The target was the nucleotidyl transferase AbiEii toxin of a Type IV TA system from Mesorhizobium.

Target sequence: MTTIEATRTFWDKVVVAHGLRRWYERRGELRQEGQRVSRHYYDLHCLLGSETGKAALGDLDLGADCVRHARMFFDRPDYDLASAVPGSFAIAPAPKMVDALTRDYANTAAMIFGTPPSFDDILESARQIEQDINTHS

Starting minibinder sequence: GEEELFKKLQKKFIKFAKKKVKKFGVKPPKSYWKILIKSGSVSTFLDWTLDEVLDDEDDVDDLQEVFEKHKDELAEAISELLEELEEEQ

All structures and effects of sequence changes described here were computed predictions, not measurements.

## Mutant 1: position 47

The prediction for D to G at position 47 was greatly impaired binding. In helix 3 of the binder, D47 had formed salt bridges with target K13 and R39 and rested against H40, despite the nearby negative charge of target D43. With glycine, the binder could not be placed reliably. Removing the side chain probably cost those contacts and may also have loosened the helix.

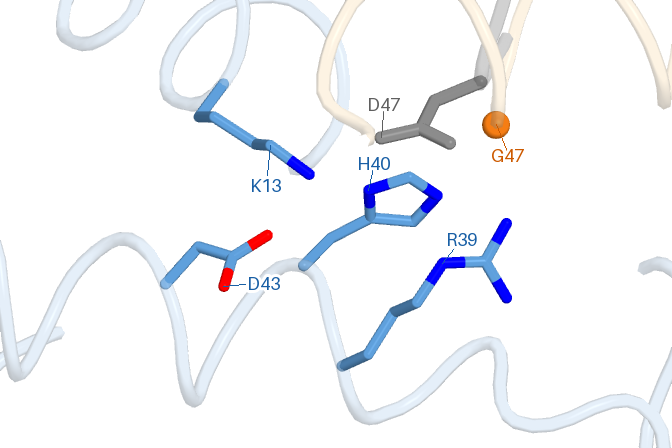
D to G at binder position 47, with the old side chain in gray, the new residue in orange, and target K13, R39, H40 and D43 in blue. In every panel, a dashed line is a polar contact in that particular model; the description keeps to bonds found in a majority of the models.

## Mutant 2: position 52

The variant with E to L at position 52 was predicted to bind far worse than the parent sequence. Binder E52 had paired with target R31 and R76, lain against F74 and hydrogen-bonded to Y79. No dependable complex emerged for the mutant, plausibly because leucine offers neither a charge for the arginines nor an acceptor for the tyrosine hydroxyl.

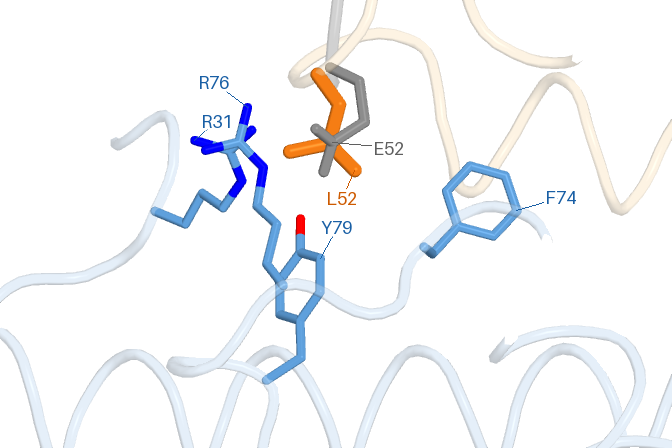
E to L at binder position 52, with the mutant overlaid on the parent's pose beside target R31, F74, R76 and Y79.

## Mutant 3: position 60

Placed in the parent sequence, V to D at position 60 seemed inconsequential for predicted binding. V60, in binder helix 4, had leaned on target Q35, which the aspartate only grazed. Binder Y32 gained contact with target F73, while binder L36 lost target H69. The valine's contact appeared to matter little, and the replacement was not kept.

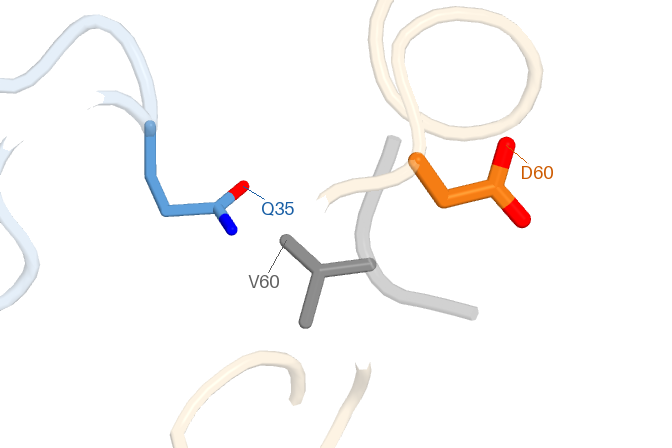
V to D at binder position 60, next to target Q35.

## Mutant 4: position 47

With D to Q at position 47, the binder's modelled hold on the target was essentially unchanged. Glutamine hydrogen-bonded to target K13 but gave up the aspartate's salt bridges and its contact with H40. Relief of the repulsion from target D43 may have offset the loss, and binder D51 was still there to pair with target R39. The parent sequence stayed as it was.

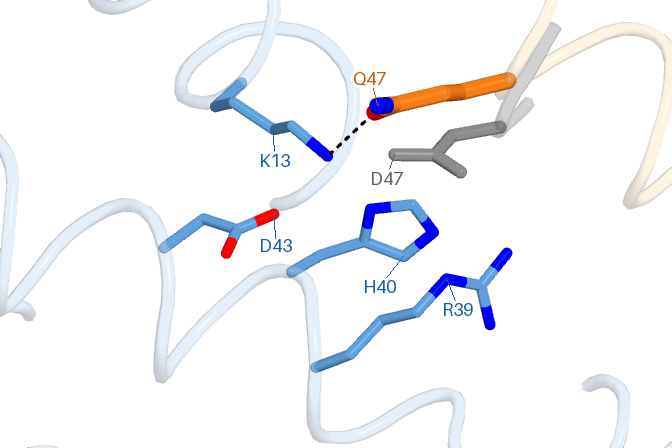
D to Q at binder position 47, among target K13, R39, H40 and D43.

## Mutant 5: position 36

The next mutant carried L to F at position 36, and its computed binding was weaker than that of the parent sequence. L36, in binder helix 2, had sat against target H69. The mutant's placement was uncertain, so it could only be inferred that the larger, more rigid ring fitted this spot poorly.

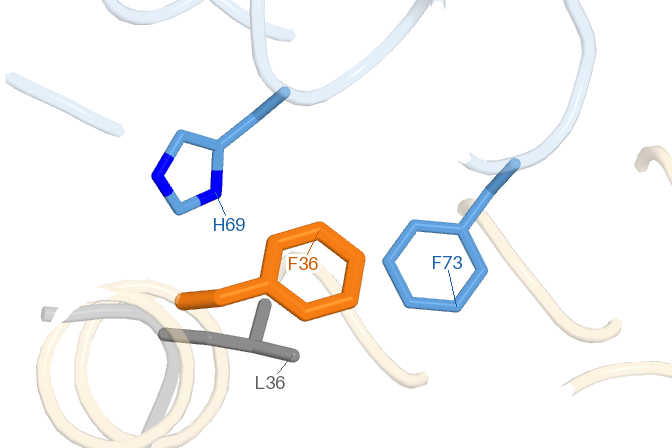
L to F at binder position 36, near target H69 and F73.

## Mutant 6: position 52

With E to I at position 52, expected binding was weaker than for the parent sequence. The prediction did not settle on a bound arrangement. Like leucine, isoleucine could not reproduce the glutamate's bonds to target R31, R76 and Y79, and its branching near the backbone is also less suited to a helix.

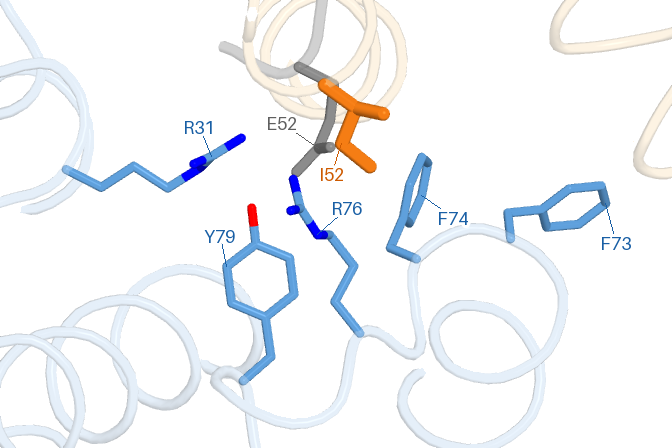
E to I at binder position 52, with target R31, F73, F74, R76 and Y79.

## Mutant 7: position 45

For F to E at position 45, the model indicated impaired binding. F45, in binder helix 3, had nestled against target F73 and F74. The mutant gave no trustworthy complex. A likely reason was that glutamate removed aromatic packing and brought a charge to a nonpolar patch.

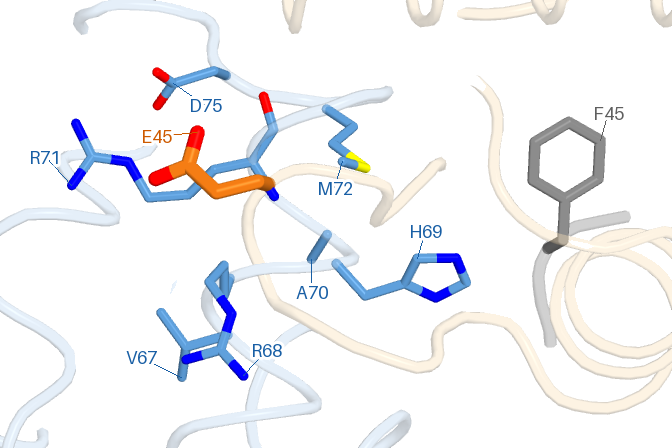
F to E at binder position 45, with the mutant overlaid on the parent's pose and target residues including H69, A70 and M72.

## Mutant 8: position 52

The mutant with E to Y at position 52 bound the target worse in the prediction. Its position on the target was unresolved. Tyrosine can hydrogen-bond and stack against arginine, but this bulky, neutral side chain apparently could not stand in for a carboxylate between target R31 and R76.

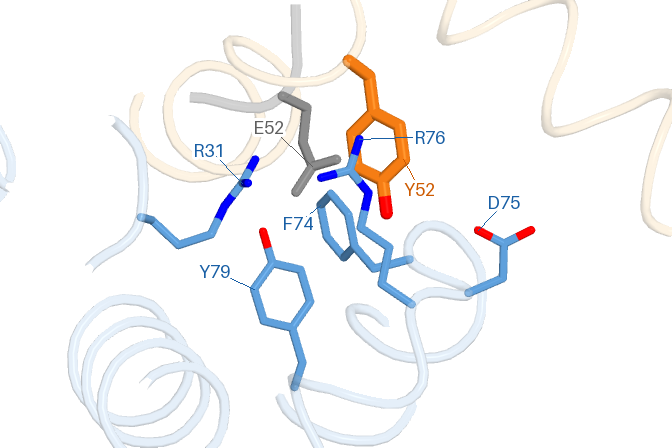
E to Y at binder position 52, with target R31, F74, D75, R76 and Y79.

## Mutant 9: position 52

In the parent sequence, E to D at position 52 appeared unfavorable to predicted binding. Although the charge was preserved, no reliable binding geometry resulted. Aspartate is one methylene shorter than glutamate, which suggested that reaching target R31, R76 and Y79 took length as well as charge.

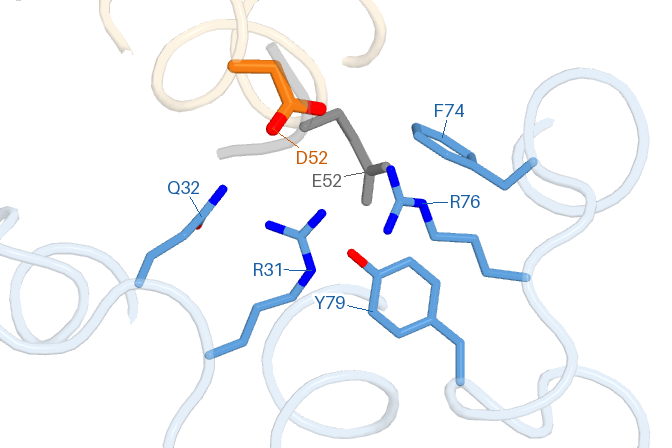
E to D at binder position 52, with target R31, Q32, F74, R76 and Y79.

## Mutant 10: position 49

In the variant with T to M at position 49, the binder's computed grip was about the same. T49, in binder helix 3, had only brushed target F74, whereas methionine packed against it. The added nonpolar contact brought no evident benefit, and threonine was retained.

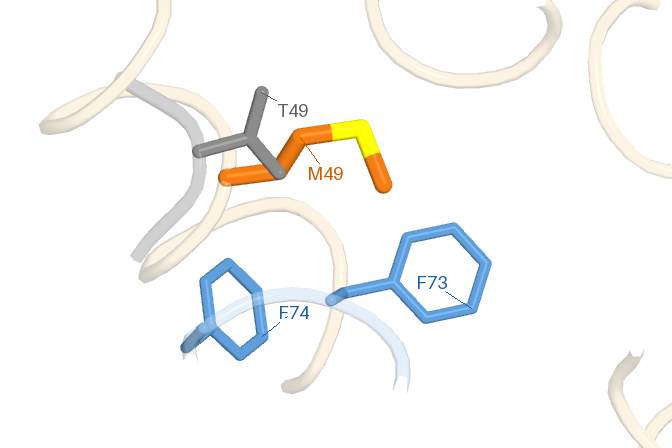
T to M at binder position 49, beside target F73 and F74.

## Mutant 11: position 51

For D to M at position 51, predicted binding was stronger than that of the parent sequence. Binder D51 had formed a salt bridge with target R39, a hydrogen bond with H40 and a backbone hydrogen bond with Q32. Methionine instead lay against target L20, R31 and Q32, with a backbone hydrogen bond to R31. Its long, flexible side chain probably buried the leucine and the nonpolar stems of the other residues.

Elsewhere, binder Q64 gained a hydrogen bond to target Q32, while binder P28, L36 and S41 lost contacts with target M72, H69 and R8, respectively. This mutant became the parent sequence.

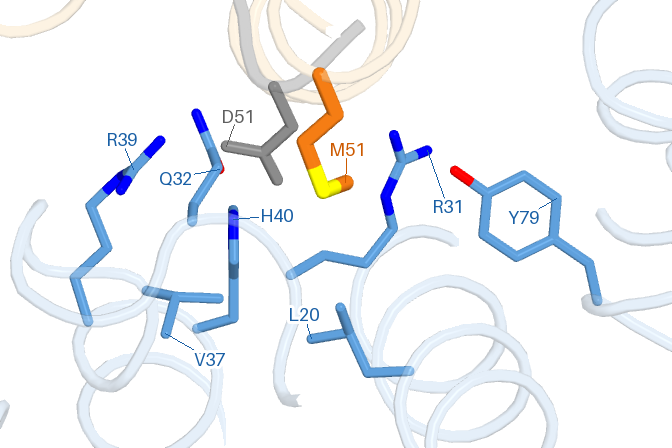
D to M at binder position 51, with target residues including L20, R31, Q32, R39 and H40.

## Mutant 12: position 47

With D to H at position 47, modelled binding was far weaker than for the new parent sequence. There, binder D47 had paired with target R39 and touched H40. Histidine still contacted both, but a hydrogen bond took the place of the salt bridge. Binder I35 and S39 also came away from target R8, and binder Q64 lost its bond to target Q32. With D51 gone, the charge at position 47 may have become hard to spare.

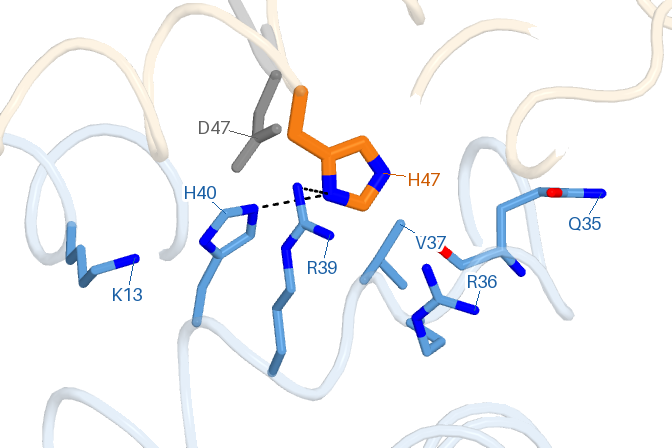
D to H at binder position 47, with target residues including K13, R39 and H40.

## Mutant 13: position 52

The computed result of E to K at position 52 was severely impaired binding. The glutamate had still been bridging target R31 and R76 in the parent, and the mutant could not be positioned with confidence. Lysine presumably turned attraction to those arginines into repulsion.

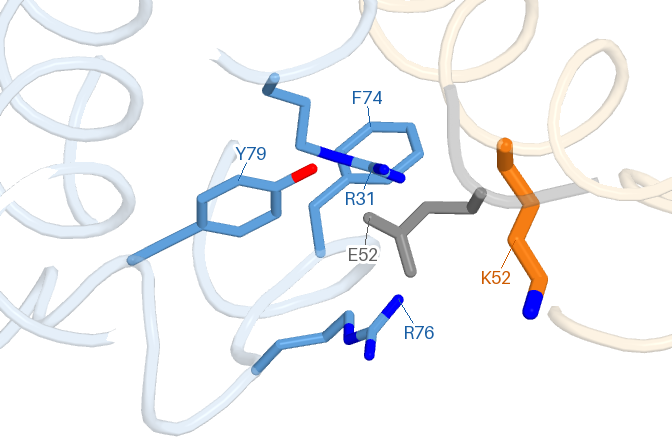
E to K at binder position 52, with target R31, F74, R76 and Y79.

## Mutant 14: position 49

The variant with T to R at position 49 was expected to bind worse than the parent sequence. Arginine made fuller contact with target F74 than threonine had, and binder D47 regained its salt bridge to target K13. However, the hydrogen bonds from binder W48 to target Y79 and from binder M51 to target R31 disappeared, as did the contact of binder S39 with target R8. A long, positive side chain may have unsettled its neighbors on this arginine-rich surface.

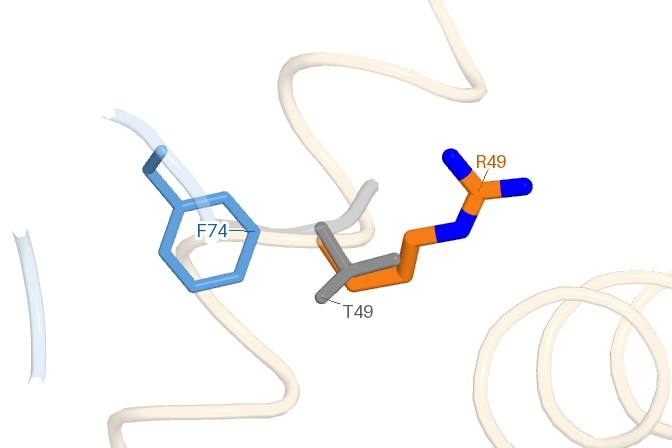
T to R at binder position 49, beside target F74.

## Mutant 15: position 32

Introducing Y to E at position 32 seemed to make little difference to predicted binding. Y32, in binder helix 2, had rested on target H69 and F73, while glutamate formed a salt bridge with target R68. Binder D47 also picked up target K13, and binder S39 lost target R8. The gains and losses apparently balanced, and the replacement was not carried forward.

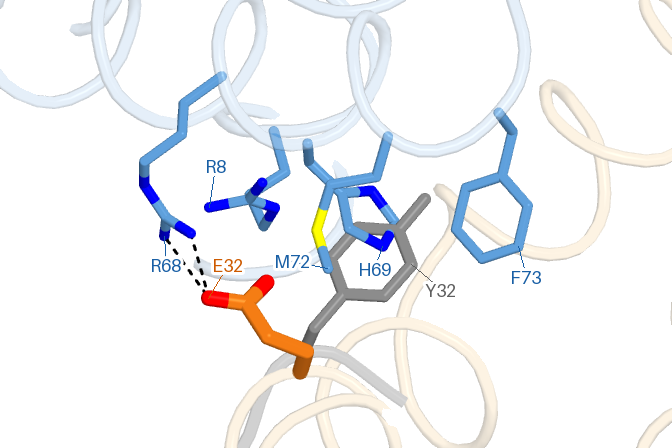
Y to E at binder position 32, with target R8, R68, H69, M72 and F73.

## Mutant 16: position 47

With D to Q at position 47, now alongside M51, the binder's predicted hold was far weaker. The aspartate's contacts with target R39 and H40 gave way to an uncertain complex. The same replacement had been tolerated in mutant 4, where binder D51 could also pair with target R39. The contrast suggested that this arginine needed an acidic partner, and that methionine at position 51 had left that job to D47.

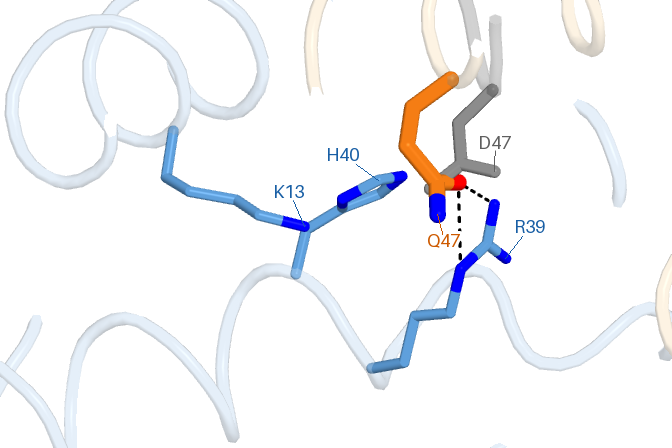
D to Q at binder position 47, with target K13, R39 and H40.

## Mutant 17: position 29

This mutant carried P to V at position 29, and its computed binding was far stronger than that of the parent sequence. P29, in binder helix 2, had made no consistent contact with the target. Valine settled against target F73, while binder S39 lost contact with target E5. Better burial of the aromatic ring was a plausible cause, and release from proline's backbone constraints may have helped. The mutant became the parent sequence.

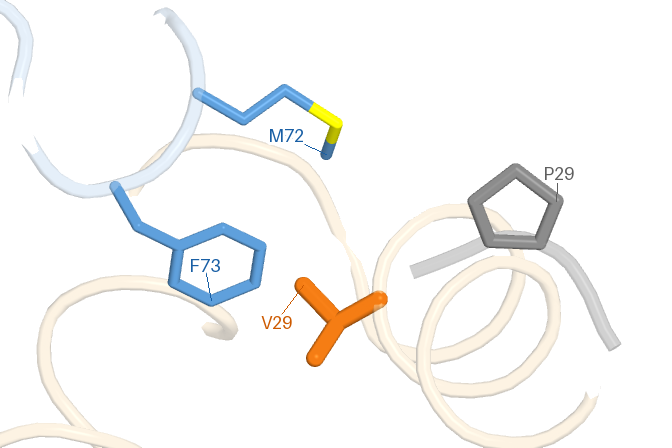
P to V at binder position 29, with the previous binder overlaid on the new pose beside target M72 and F73.

## Mutant 18: position 52

With E to L at position 52, predicted binding was weaker than for the parent sequence, which now held V29 and M51. Unlike in mutant 2, the complex could be interpreted. Leucine lay against target F74 and R76 but lacked the glutamate's salt bridges and its hydrogen bond to Y79. Binder W48 lost its contact with target A70 and its bond to Y79, and binder M51 lost target L20. A new hydrogen bond from binder K20 to the backbone of target M72 evidently did not compensate, and E52 was retained.

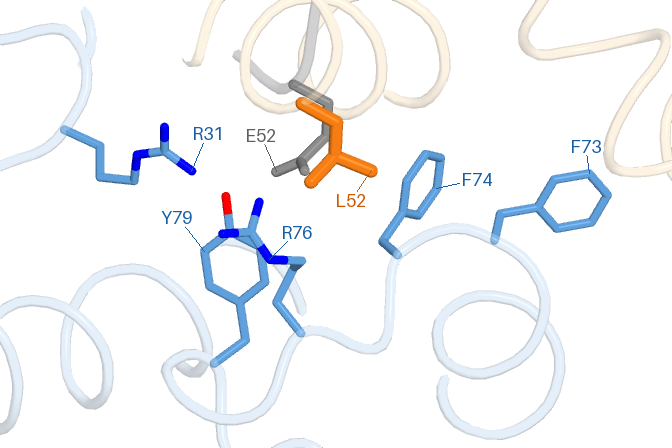
E to L at binder position 52, with target R31, F73, F74, R76 and Y79.

## What the predictions favored

The best design was mutant 17, which combined D to M at position 51 with P to V at position 29. It had a confidently modelled interface and was predicted to bind far better than the starting design.

Its sequence: GEEELFKKLQKKFIKFAKKKVKKFGVKPVKSYWKILIKSGSVSTFLDWTLMEVLDDEDDVDDLQEVFEKHKDELAEAISELLEELEEEQ

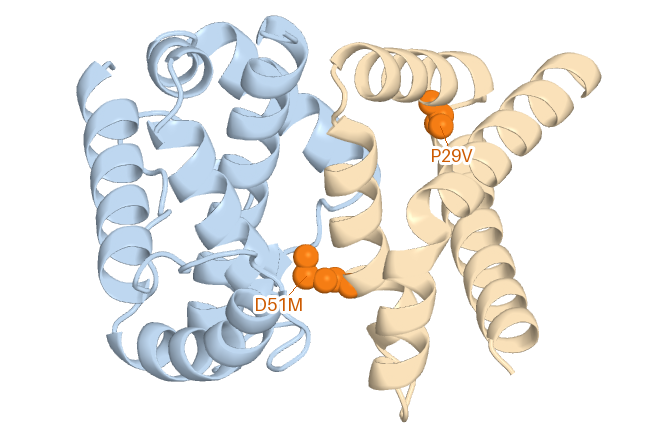
The whole final complex, with the target in pale blue, the binder in pale orange, and the replaced side chains V29 and M51 as orange spheres.

The predictions favored a nonpolar core bordered by well-placed acids, much of it on binder helix 3. Binder W48 sat among target V15, V16, A70, F74, Y79 and L81, although it was never replaced and its importance was inferred from contacts alone. Target F73 and F74 were covered by binder F16 and F45, with V29 adding to the cover on F73. At binder position 51, methionine reaching target L20 was preferred to a salt-bridging aspartate.

Binder position 52 called for glutamate, whose charge and reach suited target R31, R76 and Y79; the shorter, nonpolar, aromatic and positive alternatives all fared worse. Position 47 favored aspartate once M51 was present. Pairing with target R39 was the likely reason, though a tentative one, since D47 showed only its contact with target H40 in the final complex.

Acids at binder positions 32 and 60 and methionine at 49 were tolerated without predicted gain. The predictions argued against glycine at 47, phenylalanine at 36, glutamate at 45, arginine at 49 and giving up the acids at 47 and 51 together. Overall, they favored a binder that covered the target's aromatic patch and L20 with nonpolar side chains while keeping D47 and E52 beside its basic residues.